# Heavy- and Light-Chain Replacements in an Antibody Fv Against a TusA Family Protein

The target is a sulfurtransferase TusA family protein from a Nitrospinota bacterium.

Target sequence: MVGQTPATIADKFIDISNEVCPMSFVLTKLAIEELADGQVLELVCGAGDPVRNISIQLKDEGHTIINVKREGEKHFRLQIRKNN

Starting antibody, heavy and light variable domains: VH: EVQLVQSGAEVKKPGASVKVSCKASGFIFTDFGMHWVRQRPGQGLEWIGWINTRNGNTMFDPKFQGKARITVDASISTAYLELSRLRSDDTAVYYCSRQRLLYWGQGTLVTVSS VL: AVVMTQTPLSLPVTLGQPASISCKSSQSLVDDEGNIYLNWFQQRPGQSPKRLIYLLSKRDSGVPDRFSGSGSGTDFTLKISRVEAEDLGVYYCWQTYENVLTFGQGTKLEIK

Backbone model:
């Protein structure tokens, strides 16, 4: 991760911490589809399985997770750059 | 339809302050950040700053730090740009914009003259 | 901050002729995946700016293929293969590599 892209301002914000699969995944995909290539989604999700599963999904779809921050015991905040 | 509708033109004297509004419609206001950009007469564009509409956090070009203030009122889906201690070279059209300048307001002319 | 330098500032053209606008950045706009965060937008007289090209060479929706962007990590070019009357206006390069967005000075495309 050379990243050379600093922590960045986000273009869109979504909080899926109160959502369960498959809705959490659907909402994330819809949010990314509202972005242009290279734009950044900021996403809040639950710790544990939720953050693991969404991270795998985002990577599998070719997007880049450029920042990950734990927020308290229960949540993570991610910044995702859309690459299509 | 995404729309950004800005307040009307302003005429101010040097030393005064101005507050420009940008009312959003056609999207969930707190889902997207808001940018402010200016264009001085006969010149190019200058990015002023940005606000996270969900939490109010801001970021500015250093030359506008302490000069510009960006705020939001989410209850009416409106962002604001306030400029203080106006000078004649602050005369410009001021634009709000969403998604790194993908969508633009119609612009607000601010004229600063004695 | 990244300084963007655009040439020429005024470009007189004849309709049907090609046009070429140059842009140079003070530092590389390339990320670790090879994306180049150089964009172009068009501002027609009396209108708000409109995004034309993003990520160096990608045309935005509805942009005719007579517009093309190219370049390296610091040297960039916008080309119009055949200028039409609707293309008159001001063209800006701008970078989205850093948080603070910066712009070239603009190139006014006008009838000779």
């Amino acid at each position: 991760m050379v990243g050379q892209t600093p922590a960045t301002i986000a273009d869109k914000f979504i909080d899926i911490s109160n959502e369960v699969c498959p809705m959490s995944f659907v909402l994330t995909k819809l949010a990314i589809e509202e972005l242009a290539d290279g734009q950044v989604l900021e996403l809040v999700c639950g710790a544990g399985d939720p953050v693991r599963n969404i991270s795998i999904q985002l990577k599998d779809e070719g997007h880049t997770i450029i920042n990950v921050k734990r927020e308290g015991e229960k949540h993570f905040r991610l910044q995702i750059r859309k690459n299509n | 339809e995404v729309q950004l509708v800005q307040s009307g033109a302003e005429v101010k004297k040097p030393g005064a302050s101005v507050k420009v509004s940008c009312k959003a419609s056609g999207f969930i206001f707190t889902d997207f950040g808001m940018h402010w950009v200016r264009q001085r007469p006969g010149q190019g564009l200058e990015w002023i700053g940005w606000i996270n509409t969900r939490n109010g956090n801001t970021m500015f070009d250093p030359k506008f730090q302490g000069k510009a203030r960006i705020t939001v009122d989410a209850s009416i889906s409106t962002a604001y740009l306030e400029l203080s201690r106006l000078r004649s070279d602050d005369t410009a059209v001021y634009y709000c914009s969403r998604q790194r300048l993908l969508y633009w307001g119609q612009g607000t002319l601010v004229t600063v003259s004695s | 901050a990244v300084v963007m330098t655009q040439t020429p500032l005024s470009l007189p053209v004849t309709l049907g002729q090609p046009a070429s606008i140059s842009c140079k950045s003070s530092q590389s706009l390339v990320d670790d995946e090879g994306n180049i965060y150089l964009n172009w937008f068009q501002q027609r007289p009396g209108q708000s700016p409109k995004r034309l090209i993003y990520l160096l060479s990608k045309r935005d929706s509805g942009v005719p293929d007579r517009f093309s962007g190219s370049g390296s990590g610091t040297d960039f070019t916008l080309k119009i293969s055949r200028v039409e009357a609707e293309d008159l206006g001001v063209y800006y390069c701008w970078q989205t590599y850093e948080n603070v967005l910066t712009f070239g000075q603009g190139t006014k495309l006008e009838i000779k």

All structures and binding effects described here are computed estimates, not measurements, and only experiments could confirm them.

## CDR-H3, CDR-L1 and CDR-H2

The first mutant carries the heavy-chain replacement R100E in CDR-H3, with residues counted sequentially along each chain. It falls far behind the starting design in the prediction, so the starting design stays the current lead. There, heavy R100 forms a salt bridge with target D11 and hydrogen bonds to target T8 and to the backbone of I9. The model finds no dependable placement for heavy E100, so its contacts cannot be read. Glutamate cannot keep the pairing of opposite charges with D11, which may be part of the cause in this context.

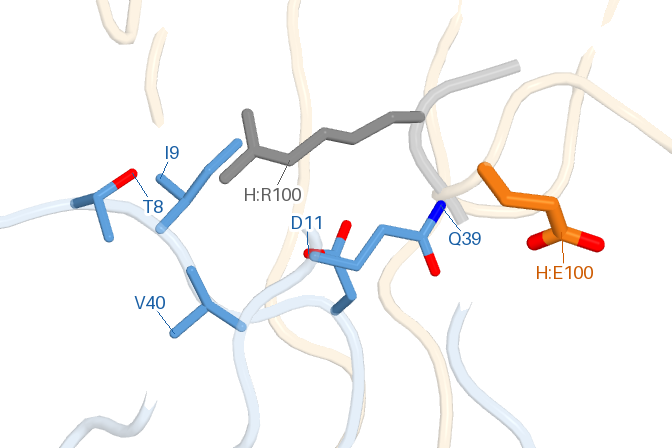
Heavy R100E near target T8, I9, D11, Q39 and V40, with the old side chain gray, the new one orange and the target's residues blue; the mutant is laid onto the earlier design's pose. Each close-up shows one of several predicted models, with close polar atoms joined by dashes; some don't hold up in repeat predictions, and the text doesn't count them.

The next mutant tests light N35L in CDR-L1. The score hardly moves, and the current lead is kept. Light N35 makes only marginal contact with target R81 and N83, and light L35 makes only marginal contact with R81. Since neither side chain has a firm hold on the target, little was probably at stake in this exchange.

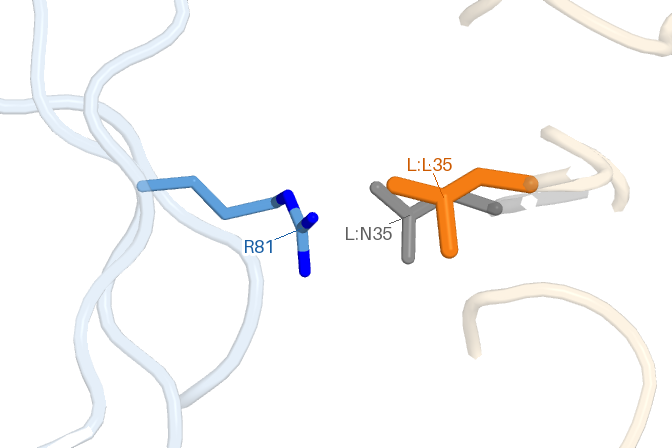
Light N35L near target R81, with the old binder laid onto the new pose.

In CDR-H2, the replacement is heavy R54V. This mutant is about level with the current lead by the model, and it is not carried forward. Heavy R54 lies against target F13, and heavy V54 does the same; elsewhere, light Y37 comes to rest on target R81. The positive charge at heavy 54 seems to add little, presumably because the contact with F13 does not depend on it.

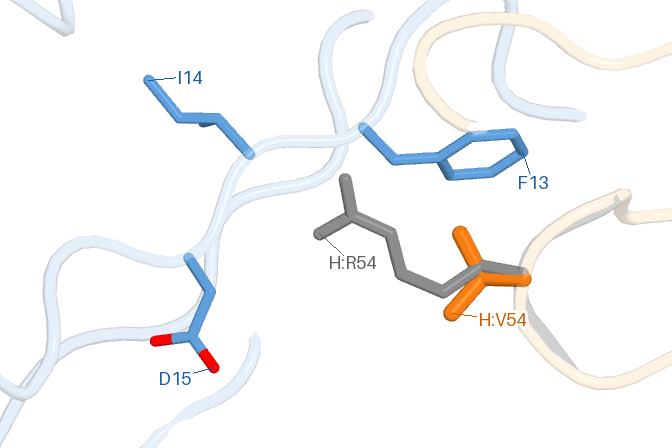
Heavy R54V near target F13, I14 and D15.

Back in CDR-L1, a further mutant carries light N35K. It is more likely to bind than the current lead, by the model, and becomes the new lead. Where light N35 had only marginal contacts, light K35 forms a salt bridge with target D37 and rests against N83. Light D32 also gains a salt bridge with target R81. The likely reason is charge: lysine offers D37 an opposite partner, which asparagine cannot.

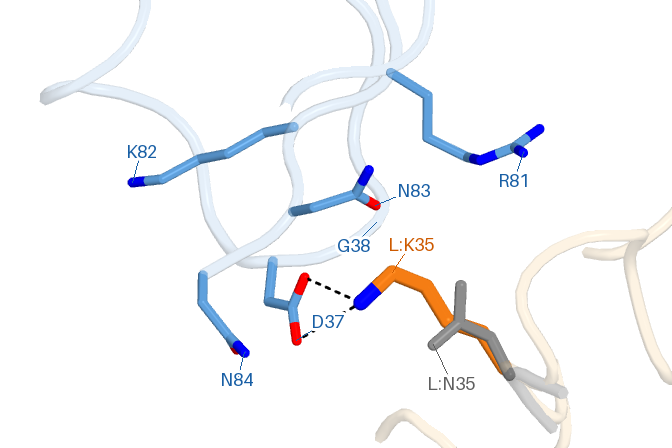
Light N35K near target D37, G38, R81, K82, N83 and N84.

## CDR-L3, CDR-H1 and the light-chain surface around D37

With light K35 in place, the next mutant carries light N99L in CDR-L3. The model predicts a large loss, and the current lead stands. Light N99 hydrogen bonds to the backbone of target A7 and I9 while touching T8 and I9. Light L99 still lies against A7, T8 and I9 but has no hydrogen bonds there. Outside the site, heavy N52 gains a hydrogen bond to target E42, heavy W50 reaches A10 and light Y37 rests on R81, while heavy M59 leaves I9 and light D32 loses its salt bridge with R81. An apolar side chain cannot satisfy the exposed polar backbone, which probably accounts for much of the loss.

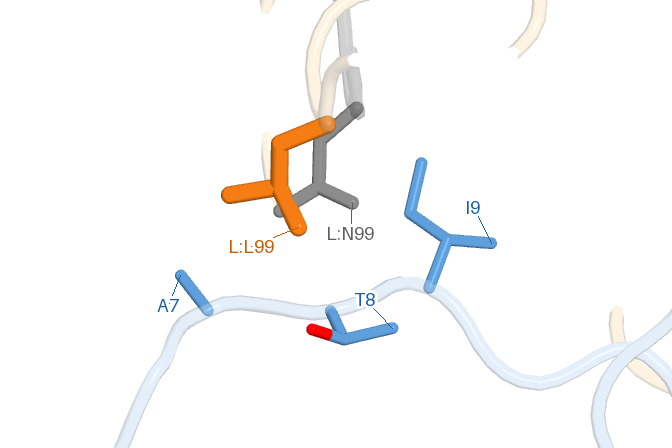
Light N99L near target A7, T8 and I9.

Another mutant combines heavy T30E in CDR-H1, light Y37S in CDR-L1 and light Y54W in the framework beside CDR-L2. It is far inferior by the score, and none of these replacements is kept. Heavy 30 has only a marginal contact with target F13 before and after. Light Y37 sits loosely by G38 and R81, and light S37 only by R81. Light W54 makes a fuller contact with D37 and G38 than light Y54 did. Yet the salt bridges from light D32 to R81 and from light K35 to D37 disappear, as does the contact of light L55 with D37. The lost charge pairs may outweigh the added tryptophan surface, but the blame cannot be divided among the three replacements.

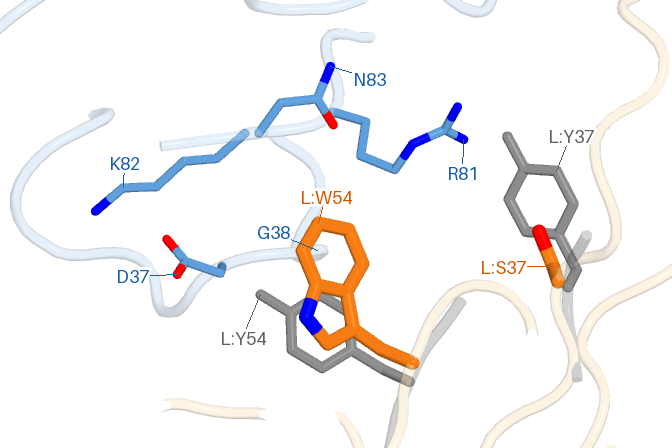
Light Y54W and light Y37S near target D37, G38, R81, K82 and N83, with the old binder laid onto the new pose.

In CDR-L2, the replacement is light L55Y. The mutant comes out behind in the prediction, leaving the current lead unchanged. Light L55 rests on target D37; light Y55 instead hydrogen bonds to the backbone of G38 and lies against G38 and R81. Light Y54 moves onto D37, and the backbone of heavy R100 hydrogen bonds to D11. Against these gains, light D32 loses its salt bridge with R81, and light K35 loses its own with D37 and ends up near R81, a like charge. The disturbed charge pairing plausibly costs more than the tyrosine brings.

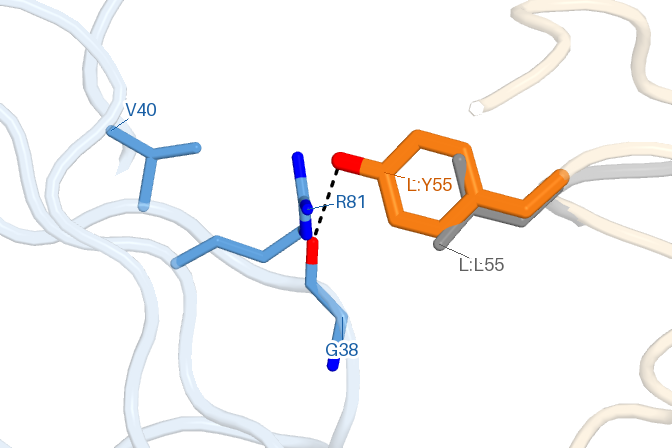
Light L55Y near target G38, V40 and R81, with the old binder laid onto the new pose.

A single replacement in CDR-L1, light Y37I, comes next. It is less likely to bind than the current lead, by the model, and is set aside. Light Y37 has marginal contacts with target G38 and R81, and light I37 keeps only a marginal one with R81. Light Y54 gains a hydrogen bond and a contact with D37, but light D32 and light K35 lose their salt bridges with R81 and D37, and light L55 leaves D37. Isoleucine has no aromatic ring to set beside the arginine, which may be why the surrounding contacts are less well held.

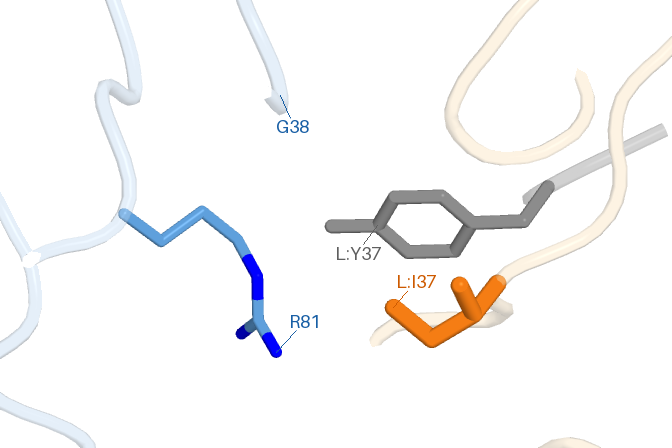
Light Y37I near target G38 and R81.

## CDR-H1, CDR-L1 and CDR-H3

The next mutant carries heavy F32W in CDR-H1. It is superior by the score and becomes the new lead, joining heavy W32 to light K35. Heavy F32 lies against target K12 alone, whereas heavy W32 reaches D11, K12, E34 and L35. Nearby, heavy G33 forms a backbone-to-backbone hydrogen bond with D11, and heavy W50 hydrogen bonds to the backbone of A10. The larger aromatic surface of tryptophan probably covers more of the target here.

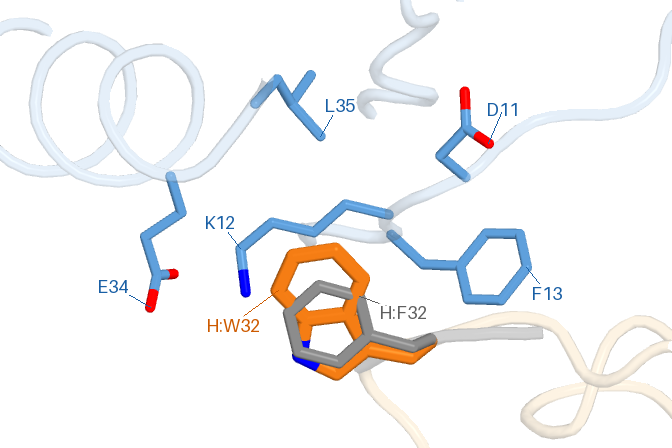
Heavy F32W near target D11, K12, F13, E34 and L35.

Light E33D in CDR-L1 is a small change that keeps the negative charge. It nevertheless brings a predicted loss, and the current lead remains. Light E33 hydrogen bonds to target T64; light D33 does not, and sits only loosely near R81 and N83. Light Y37 does come to rest on R81. Aspartate has the shorter side chain, so it may simply fall short of T64.

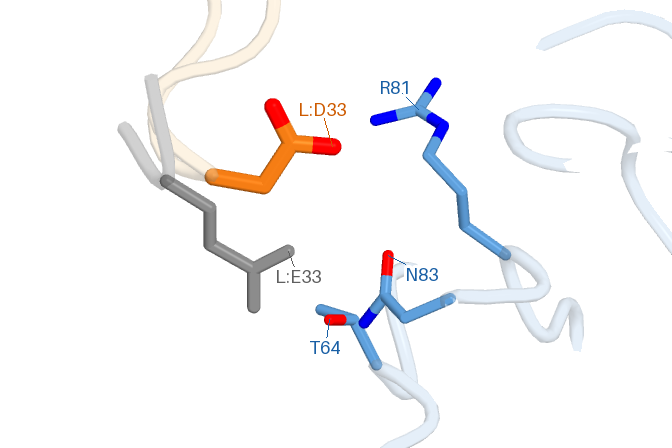
Light E33D near target T64, R81 and N83.

A triple mutant then combines heavy R100E with light D31N and light Y37F. It comes out ahead in the prediction, and all three replacements enter the new lead. Heavy R100 had a salt bridge with target D11 and a hydrogen bond to the backbone of I9. Heavy E100 hydrogen bonds to D11 through its own backbone and rests on Q39, though its side chain brings a like charge close to D11. Light 31 touches R81 only marginally either way. Light Y37 lay against G38 and hydrogen bonded to R81; light F37 lies against R81 instead. Light K35 also rests on R81, and light Y54 on A36.

These contacts do not clearly explain the gain, and no single replacement can be credited. The contrast with heavy R100E alone in the starting design suggests that its effect depends on its surroundings, which now include other replacements.

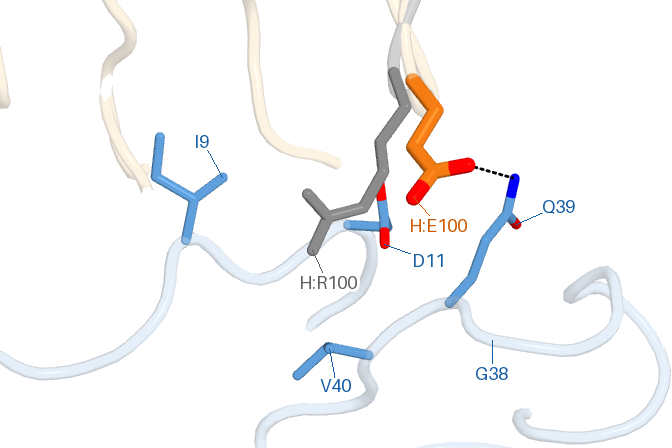
Heavy R100E near target I9, D11, G38, Q39 and V40.

Light K35G removes the side chain at this CDR-L1 position. The predicted loss is large, and the current lead keeps its lysine. Light K35 forms a salt bridge with target D37, hydrogen bonds to N83 and rests on G38, R81 and N83; light G35 holds nothing steadily. The salt bridge between light E33 and R81 goes too. Glycine has neither the charge nor the bulk to replace these contacts, the most probable reason for the drop.

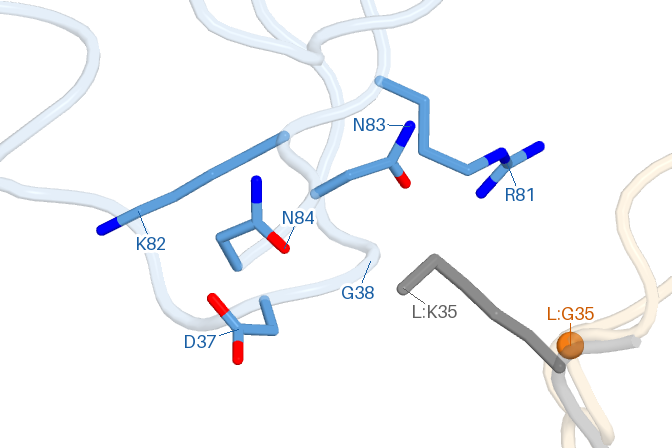
Light K35G near target D37, G38, R81, K82, N83 and N84.

## CDR-H1, CDR-H2 and CDR-L1 in combination

One mutant carries heavy D31S, heavy N52K and light K35R. It is much less likely to bind than the current lead, by the model, and is not adopted. Heavy D31 has a salt bridge with target K12 and a backbone-to-backbone hydrogen bond with F13; heavy S31 keeps only the latter. Heavy N52 hydrogen bonds to E42, while heavy K52 forms a salt bridge with it but comes close to the like charge of R77. Light R35 retains the salt bridge with D37 and the hydrogen bond to N83, but not the broader contacts of lysine. Farther off, heavy W50 loses its hydrogen bond to the A10 backbone, heavy R54 leaves F13 and heavy E100 leaves Q39. Losing the charge pair with K12 may contribute, but the combination does not show how much each replacement matters.

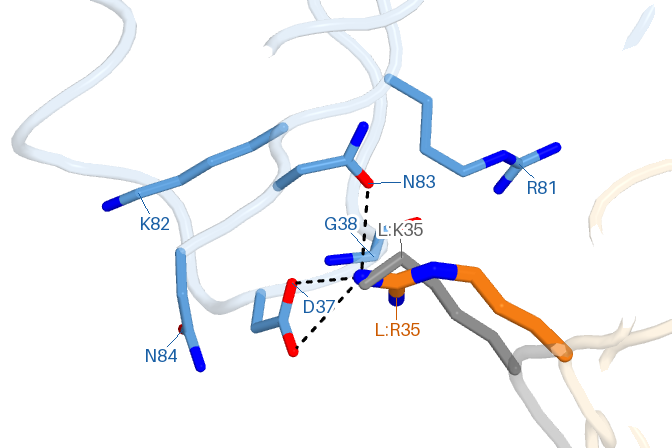
Light K35R near target D37, G38, R81, K82, N83 and N84.

A related mutant joins heavy D31N and heavy N52R with light E33R. It, too, trails far behind in the prediction, and the current lead is unchanged. Heavy N31 keeps the backbone hydrogen bond with target F13 but not the salt bridge with K12. Heavy R52 pairs with E42 and approaches R77, much as heavy K52 did. Light E33 has a salt bridge with R81 and hydrogen bonds to T64 and N83; light R33 keeps only the hydrogen bond to T64. Light K35 also loses its contact with R81 and its hydrogen bond to N83. Opposite charges facing K12 and R81 have been given up, a plausible shared cause that cannot be split between the chains.

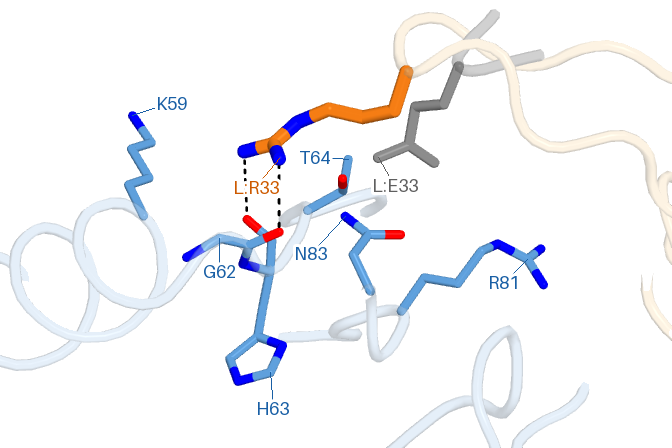
Light E33R near target K59, G62, H63, T64, R81 and N83.

The next mutant changes only light F37S in CDR-L1. A large predicted loss follows, and light F37 stays. Light F37 rests on target R81, while light S37 has no lasting contact with the target. Heavy E100 shifts from Q39 to D11 and light Y54 moves onto D37, but light E33 loses its hydrogen bond to N83 and light K35 its salt bridge with D37. Serine is small and has no aromatic ring, so it probably leaves R81 uncovered.

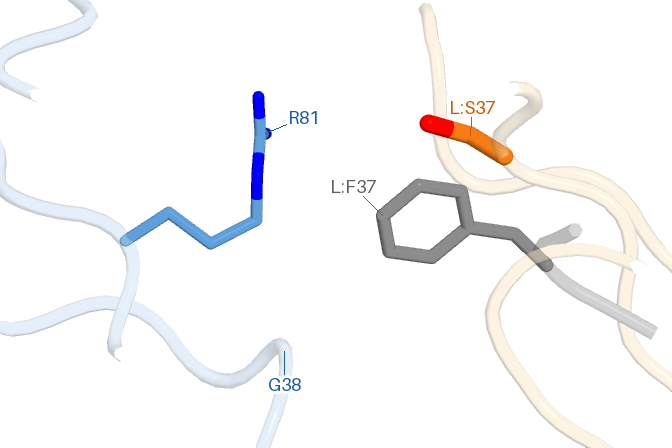
Light F37S near target G38 and R81.

## The best design

The overall best is the triple mutant built on the earlier gains. It differs from the start by heavy F32W and R100E and by light D31N, N35K and Y37F, and it is far superior to the starting design by the score.

Best design, heavy and light variable domains: VH: EVQLVQSGAEVKKPGASVKVSCKASGFIFTDWGMHWVRQRPGQGLEWIGWINTRNGNTMFDPKFQGKARITVDASISTAYLELSRLRSDDTAVYYCSRQELLYWGQGTLVTVSS VL: AVVMTQTPLSLPVTLGQPASISCKSSQSLVNDEGKIFLNWFQQRPGQSPKRLIYLLSKRDSGVPDRFSGSGSGTDFTLKISRVEAEDLGVYYCWQTYENVLTFGQGTKLEIK

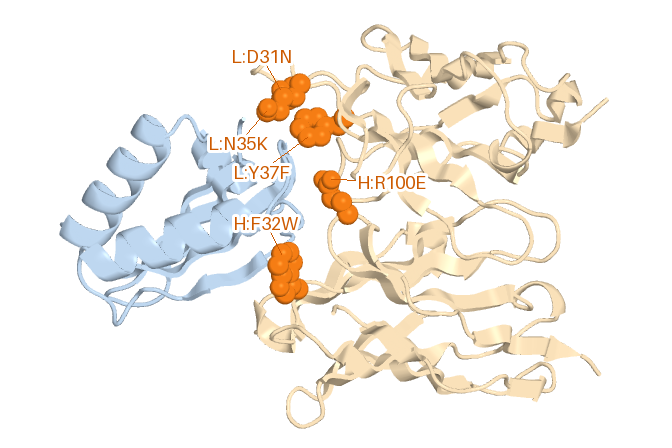
The whole complex of the best design, with the target pale blue, the binder pale orange and the side chains that differ from the start shown as orange spheres.

## What this target wants from a binder

The predictions favor a broad aromatic side chain at heavy 32, where tryptophan spans target D11, K12, E34 and L35. Beside it, an acid at heavy 31 suits K12. Both mutants that lose this acid fare far worse, but each also carries other replacements, including a positive charge at heavy 52. That charge pairs with E42 yet crowds R77, so asparagine remains the safer choice there without being proven essential.

On the light chain, position 35 calls for a long, positively charged side chain facing D37. Lysine is the best supported: leucine gained nothing over the original asparagine, glycine was far worse than lysine, and arginine was tried only in company. Position 33 favors glutamate, long enough to reach T64 and negative enough to pair with R81. Position 37 favors an aromatic residue against R81, since isoleucine and serine both fall short as single changes. Light 99 needs a polar side chain that can hydrogen bond to the backbone of A7 and I9, and leucine at light 55 is preferable to tyrosine.

Heavy 54 tolerates either arginine or valine. Heavy 100 is the open question: glutamate was far worse alone in the starting design but part of a better one later, so it is best judged in context. Above all, the predictions advise against trading away charge pairs with K12, D37 or R81 for extra surface, and against apolar side chains where the target presents a polar backbone.